# Side-chain swaps in a nanobody against a bacterial cupin

The surface covered by this nanobody, on a bacterial cupin domain-containing protein, consisted mostly of loops and strands bearing aromatic and polar side chains. All structures were predicted, and every verdict on binding was computed from them rather than measured.

Target: MDVKLKHLESIPAYRGPHAIEGIRFRPAGSALGVSAWGMNVLEIDAGCTHYPEHDHAGDGQEEVYVVLRGSARLRVGDHETELVEGDLVRVGPDTVRKILPGDRGVTVLALGGTPGKVFESSLG

Starting nanobody: QVQLQESGGGLVQPGGSLRLSCAASGTNLRDGGMGWYRQAPGKERELVASIDFFGNTIYAESVEGRFTISRDNVKNTLYLQMNSLKPEDTAMYYCRDDITESWGQGTQVTVSS

Structure prediction before any mutation:
């Protein structure tokens, strides 16, 4: 049976040379064997501002962030949007973004994929 | 089952170039960090270059400006472009998947006149 189940917190956090104190980056897509999109869980402790500001211009990926626990602010340029538990936000590949944790920290599910790859249904 | 296979090593003269490849299976390179390490005889394995999920890179001081790490997520392959090679770059080169903590078997690079 091709079914894989993982508890979020059982997925080991990244421990390589780029590890950042106050951040747990859990490669959920790898843990589940997902090949069709990128999927990671990001935990940022309260007060930690070290999660990199970044875009996806280099790989062309759009991203969706889902706040699973806590809260965050999403910064794009000089604009900040508050994200609370249950919010979903899409960010295009060329948009430089930074995620800043709220007072209780944040846990975010990040989903990445290439724009224009369309699901085609045969149900017509 | 994660498998990492390095290739592209060989004998080269000082000042020459080589491109190492690491083909990965059982893991997805786009999901996390990968790196190149090297070990010369009688020395400990050391980080040469590393690339994270965001594309941020770290290079050992001794190779900065001469080596470039990259990856191709479609081919699931990690690369190391090595330019301006020096005799002190002679070593066995290994790729590593930081997520699974898996190592390849290595590819030898020898820089000699």
């Amino acid at each position: 049976m091709d079914v894989k189940l993982k508890h979020l917190e059982s997925i080991p956090a990244y421990r390589g040379p780029h590890a950042i104190e106050g951040i747990r980056f859990r490669p959920a897509g790898s843990a589940l064997g997902v090949s069709a999109w990128g999927m990671n869980v990001l935990e940022i402790d309260a007060g930690c501002t070290h999660y990199p500001e970044h875009d996806h211009a280099g790989d062309g990926q759009e991203e969706v962030y889902v706040v699973l626990r806590g809260s965050a602010r999403l910064r794009v340029g000089d604009h900040e949007t508050e994200l609370v538990e249950g919010d979903l936000v899409r960010v295009g590949p060329d948009t430089v973004r930074k995620i800043l944790p709220g007072d209780r920290g944040v846990t975010v599910l990040a989903l990445g994929g290439t724009p224009g790859k369309v699901f085609e249904s045969s149900l017509g | 089952q994660v498998q990492l296979q390095e290739s592209g090593g060989g004998l080269v003269q000082p000042g020459g170039s080589l491109r190492l490849s690491c083909a990965a299976s059982g893991t997805n390179l786009r999901d996390g960090g990968m790196g190149w390490y090297r070990q010369a005889p009688g020395k400990e394995r050391e980080l040469v270059a590393s690339i994270d999920f965001f594309g941020n890179t770290i290079y050992a001081e001794s190779v900065e400006g001469r080596f470039t790490i990259s990856r191709d997520n479609v081919k699931n392959t990690l690369y190391l472009q090595m330019n301006s090679l020096k005799p002190e770059d002679t070593a066995m080169y290994y790729c590593r998947d930081d997520i699974t903590e898996s190592w390849g078997q290595g590819t030898q690079v020898t820089v000699s006149s």

Numbering ran sequentially along each chain, not by an antibody scheme, and residues are the binder's unless assigned to the target. Each round altered the parent, the best design so far.

## Round 1: F54D and I58Y

In CDR2, F54 lay against target Y51, P52 and H54, and I58 against target P17 and H18. Judged against the parent, the variant's predicted hold was far looser. No reliable pose emerged. Putting a charge among rings may have been costly, as may the bulk of tyrosine.

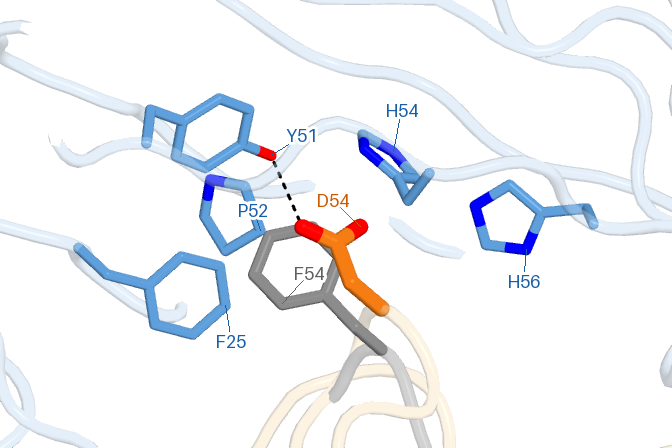
F54D near target Y51, P52 and H54, with the old side chain gray, the new orange and target residues blue. Throughout, dashed lines are the polar contacts of just the one model drawn; the description keeps to bonds found in a majority of the models.

## Round 2: D52F and F53L

Also in CDR2, D52 touched target H18, and F53 met target F25 and H56. Together, the swaps left predicted binding about level. F52 reached target Y14, H18 and F25, while L53 kept only target F25, so gains and losses perhaps cancelled.

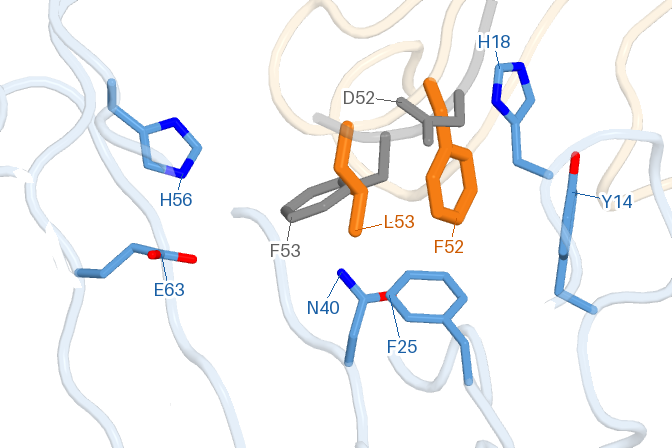
D52F and F53L near target Y14, H18, F25 and H56.

## Round 3: I58L and E101L

I58 rested on target P17 and H18, and E101 in CDR3 formed a salt bridge with target R15. Under these swaps, predicted affinity held steady. L58 kept both partners and L101 leaned on target R15, which gained backbone hydrogen bonds. The salt bridge appeared replaceable.

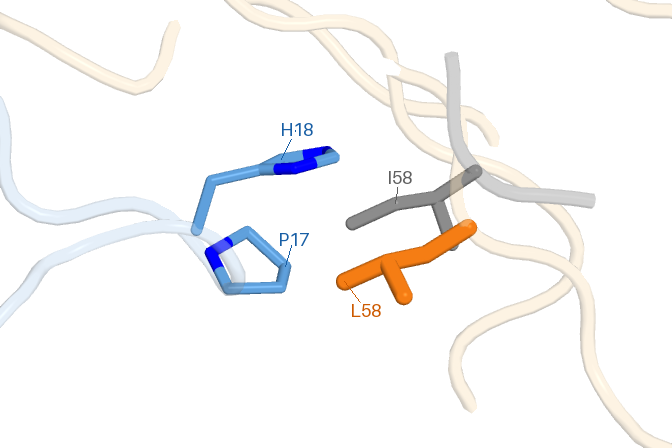
I58L beside target P17 and H18.

## Round 4: N28Y and G33I

In CDR1, N28 hydrogen-bonded to the backbone of target V34, and G33 grazed target Y14. Compared with the parent, this binder showed a predicted gain in affinity, and both swaps were kept. In a shifted pose, Y28 only brushed target S35, while I33 settled against target Y14 and H18. Isoleucine plausibly filled space that glycine had left empty, though neither swap was tested alone.

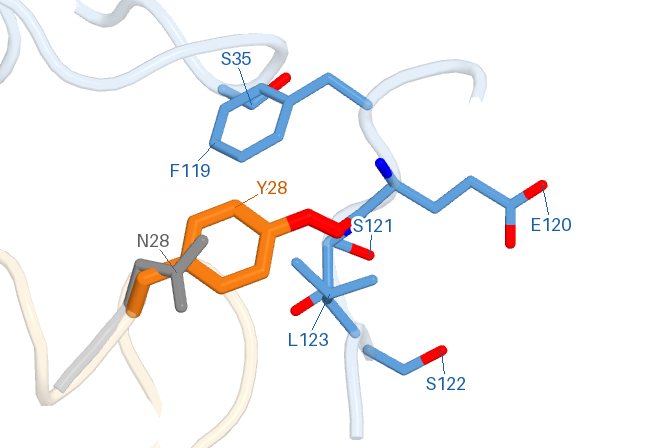
N28Y near target S35 and F119, with the old binder laid onto the new pose.

## Round 5: Y28V and R30H

Y28 skimmed target S35, and R30 in CDR1 lay along target D59 and Q61. For this binder, the pair was predicted to be roughly neutral and was not kept. V28 met target S35 and W37, H30 added a hydrogen bond to target Q61, and D31 bonded to target M39 and N40. Why these additions brought no benefit was unclear.

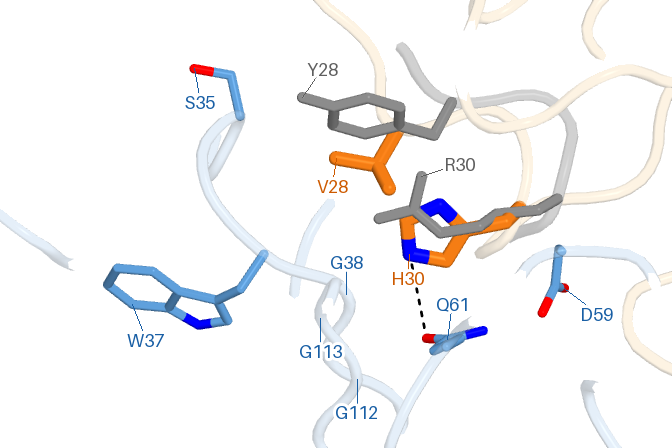
Y28V and R30H near target S35, W37, D59 and Q61.

## Round 6: D31N and I58Q

D31 in CDR1 made glancing contact with target G38, N40 and Q61, while I58 covered target P17 and H18. The variant's affinity, as modelled, seemed far lower than the parent's. It had no dependable pose. Polar glutamine may have suited the target's rings poorly, but D31N could also have contributed.

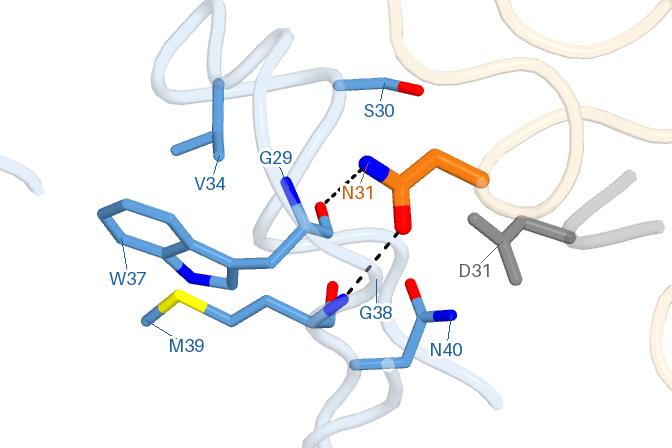
D31N near target G38, M39 and N40.

## Round 7: I33H and D52N

I33 sat against target Y14 and H18, and D52 against target H18. Relative to the parent, the predicted hold was much looser. H33 kept those partners and added target F25, N52 stayed on target H18, and D98 lost its hydrogen bond to target Y14. The contacts explained little, though histidine may have been too polar for this aromatic patch.

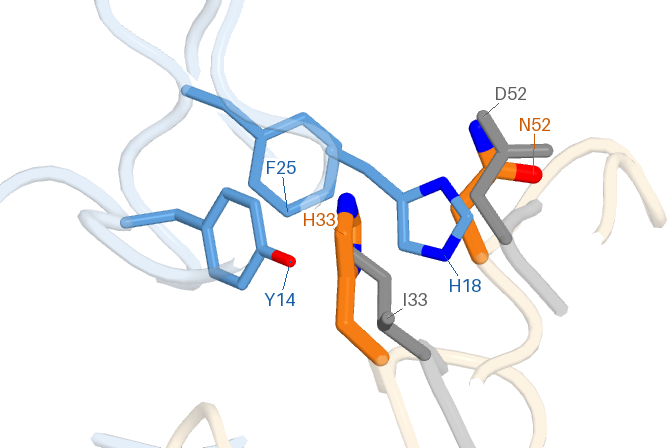
I33H and D52N beside target Y14, H18 and F25.

## Round 8: S50A and I99R

S50 in CDR2 hydrogen-bonded to target H18, and I99 in CDR3 nestled against target Y14, F25 and P27. The computed direction of binding was steeply downward. No trustworthy pose was found. Alanine lacked the hydroxyl and arginine brought charge to a nonpolar patch, either of which could have been responsible.

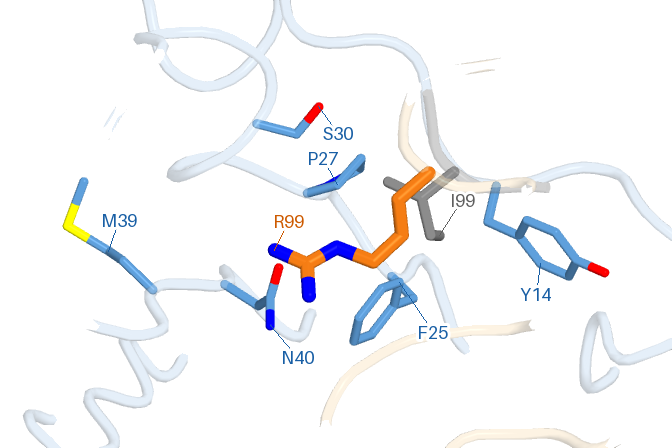
I99R near target Y14, F25 and P27, with the variant laid onto the earlier design's pose.

## Round 9: S50N and F54W

S50 bonded to target H18, and F54 adjoined target Y51, P52 and H54. Under these swaps, predicted affinity fell sharply. N50 kept the bond, and W54 also reached target I20, F25 and L42 and hydrogen-bonded to target Y51. However, the pose moved and D98 left target Y14, suggesting that the larger side chains displaced the binder.

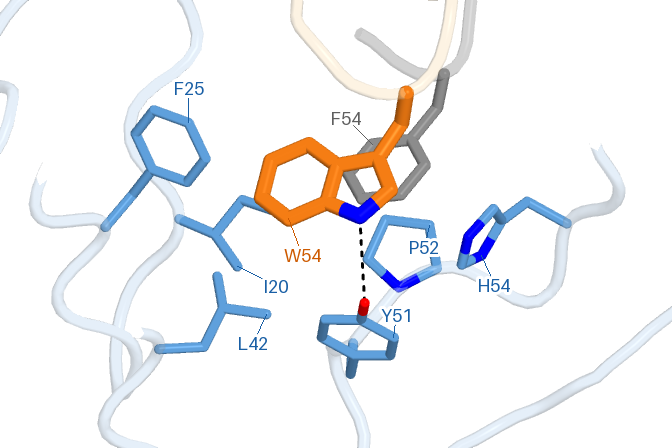
F54W among target I20, F25, L42, Y51, P52 and H54.

## Round 10: D31E and D98S

D31 grazed target G38, N40 and Q61, while D98 in CDR3 touched and hydrogen-bonded to target Y14. Beside the parent, this binder showed a predicted loss of affinity. E31 met target G38, and S98 scarcely reached target Y14. Shortening residue 98 may have mattered, although its bond had also vanished in round 3 without net cost.

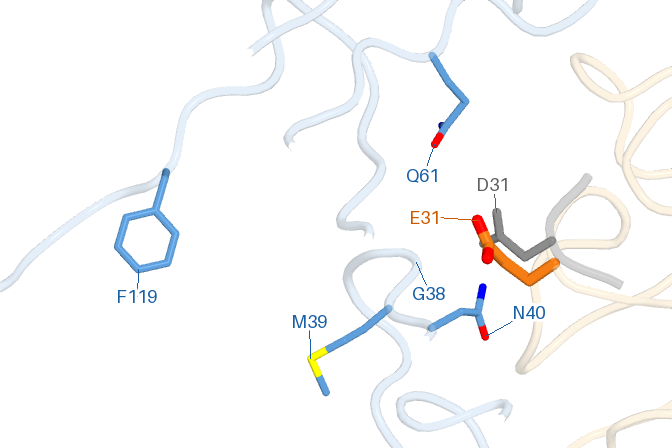
D31E near target G38, N40 and Q61.

## Round 11: F54Q and N56E

F54 lay against target Y51, P52 and H54, and N56 in CDR2 brushed target H18 and P52. The pair was predicted to hinder binding severely. Q54 kept its neighbours and hydrogen-bonded to target Y51 and H54, while E56 remained peripheral. The bonds perhaps failed to repay the loss of an aromatic face, though the added charge was another suspect.

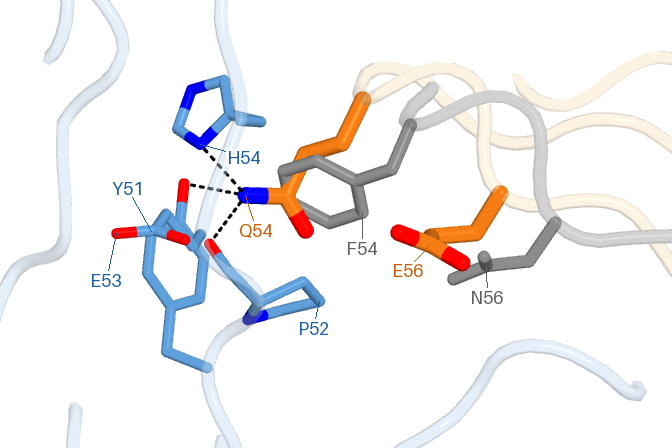
F54Q and N56E near target Y51, P52, E53 and H54.

## Round 12: R30G and D31Q

R30 ran along target D59 and Q61, and D31 lightly met target G38, N40 and Q61. Modelled affinity appeared higher than the parent's, and this variant became the new parent. The pose shifted, the G30 backbone bonded to target Q61, and Y28 gained target W37, G38 and Q61.

Q31 hydrogen-bonded to target N40, Q61 and E63. Glutamine outreaches aspartate and asparagine and, unlike glutamate, can donate hydrogen bonds to an acid, which probably suited this site. Glycine may have made room for it.

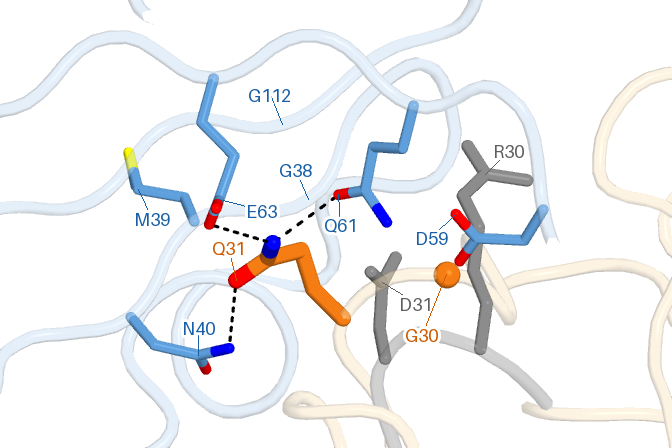
R30G and D31Q near target G38, N40, D59, Q61 and E63.

## Round 13: S50Y and I58L

S50 bonded to target H18, and I58 touched target P17 and H18. Set against the parent, the variant's predicted grip was far looser. Y50 retained the bond, but L58 lost stable contact and Y28 lost its bonds to target T114. Since I58L had been tolerated in round 3, crowding by tyrosine was the likelier cause.

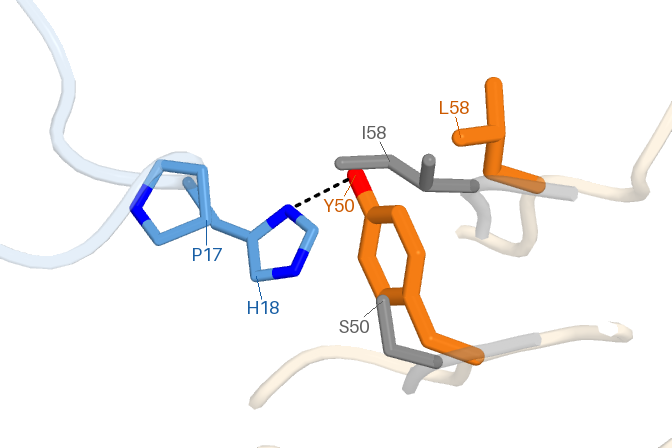
S50Y and I58L beside target P17 and H18.

## Round 14: D52H and F53L

D52 now hydrogen-bonded to target H18, and F53 contacted target F25 and L42. Overall, predicted binding moved far downward. H52 touched target H18 without bonding, L53 kept only target F25, and F54 lost target I20. Unlike phenylalanine in round 2, histidine gained no new partners, perhaps leaving the losses uncompensated.

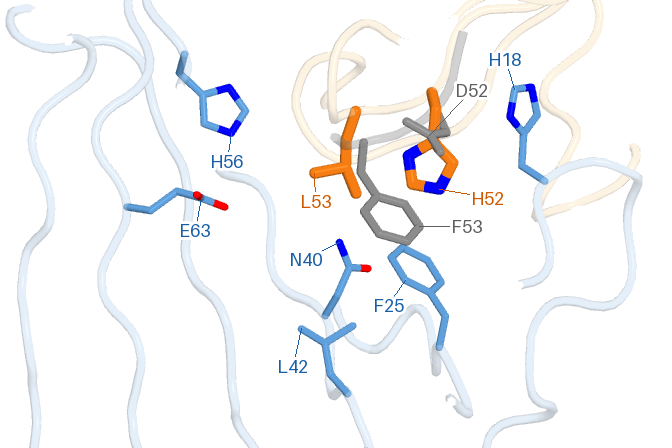
D52H and F53L near target H18, F25 and L42.

## Round 15: F53P and N56T

F53 rested on target F25 and L42, while N56 skirted target H18 and P52. With these swaps, predicted affinity went up, and both were carried forward. P53 kept target F25 and its backbone hydrogen-bonded to target H56, whereas T56 stayed marginal. Proline may have fixed the loop in a favorable shape, although its effect was not isolated.

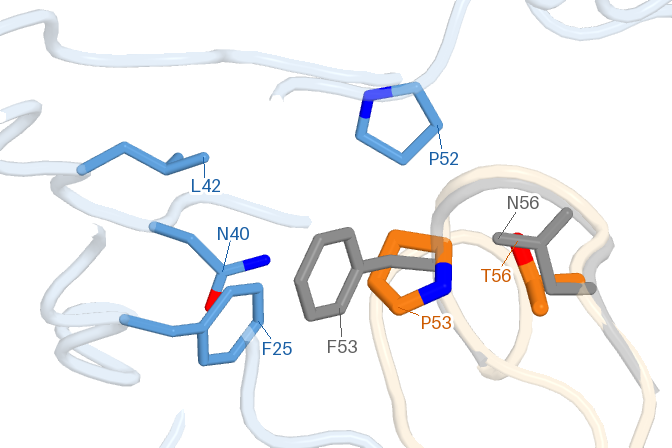
F53P and N56T near target F25, L42 and P52.

## Round 16: I51F and P53I

I51 in CDR2 grazed target H18, and P53 met target F25 and H56. Compared with the parent, this binder showed a large predicted loss of affinity. F51 remained peripheral, and I53 touched target Y14, I20 and F25 but lacked the bond to target H56. Y28 also lost target G112 and G113. Removing proline or enlarging residue 51 may have reshaped CDR2 and unseated CDR1.

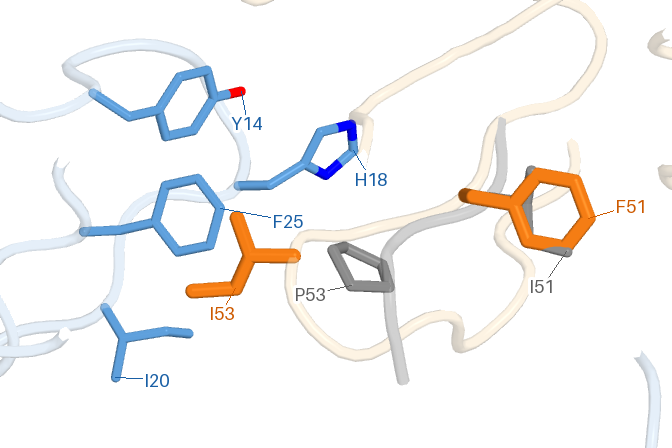
I51F and P53I near target Y14, H18, I20 and F25, with the old binder laid onto the new pose.

## The resulting design

The best design, from round 15, carried N28Y, R30G, D31Q, G33I, F53P and N56T. It was predicted to bind far better than the starting nanobody, with a well-defined interface.

Final nanobody: QVQLQESGGGLVQPGGSLRLSCAASGTYLGQGIMGWYRQAPGKERELVASIDPFGTTIYAESVEGRFTISRDNVKNTLYLQMNSLKPEDTAMYYCRDDITESWGQGTQVTVSS

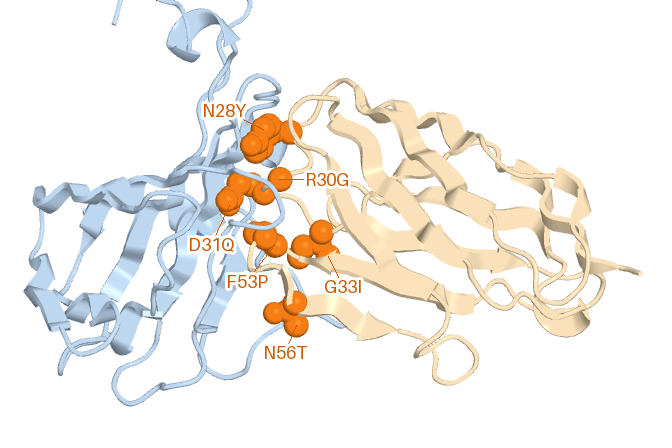
The whole final complex, with the target pale blue, the binder pale orange and side chains differing from the start as orange spheres.

## What the target wanted

The predictions favored nonpolar side chains against the target's rings: I33 on target Y14, H18 and F25, P53 on target F25, and I99 on target P27. They also favored phenylalanine at 54, against target Y51, P52 and H54, and an aliphatic residue at 58, over target P17. Small polar groups supplied hydrogen bonds, from S50 and D52 to target H18 and from D98 to target Y14.

At the polar patch of target N40, Q61 and E63, the predictions preferred a long neutral amide, Q31, beside G30. Y28 spanned target W37 to T114, while framework R71 and N73 engaged target D59.

Designs fared poorly with any tested replacement of S50 or F54, or with polar swaps at 33, 58 or 99. Because swaps came in pairs, these cautions remained inferences. Extra contacts alone did not ensure better predicted binding, especially when established ones elsewhere were lost.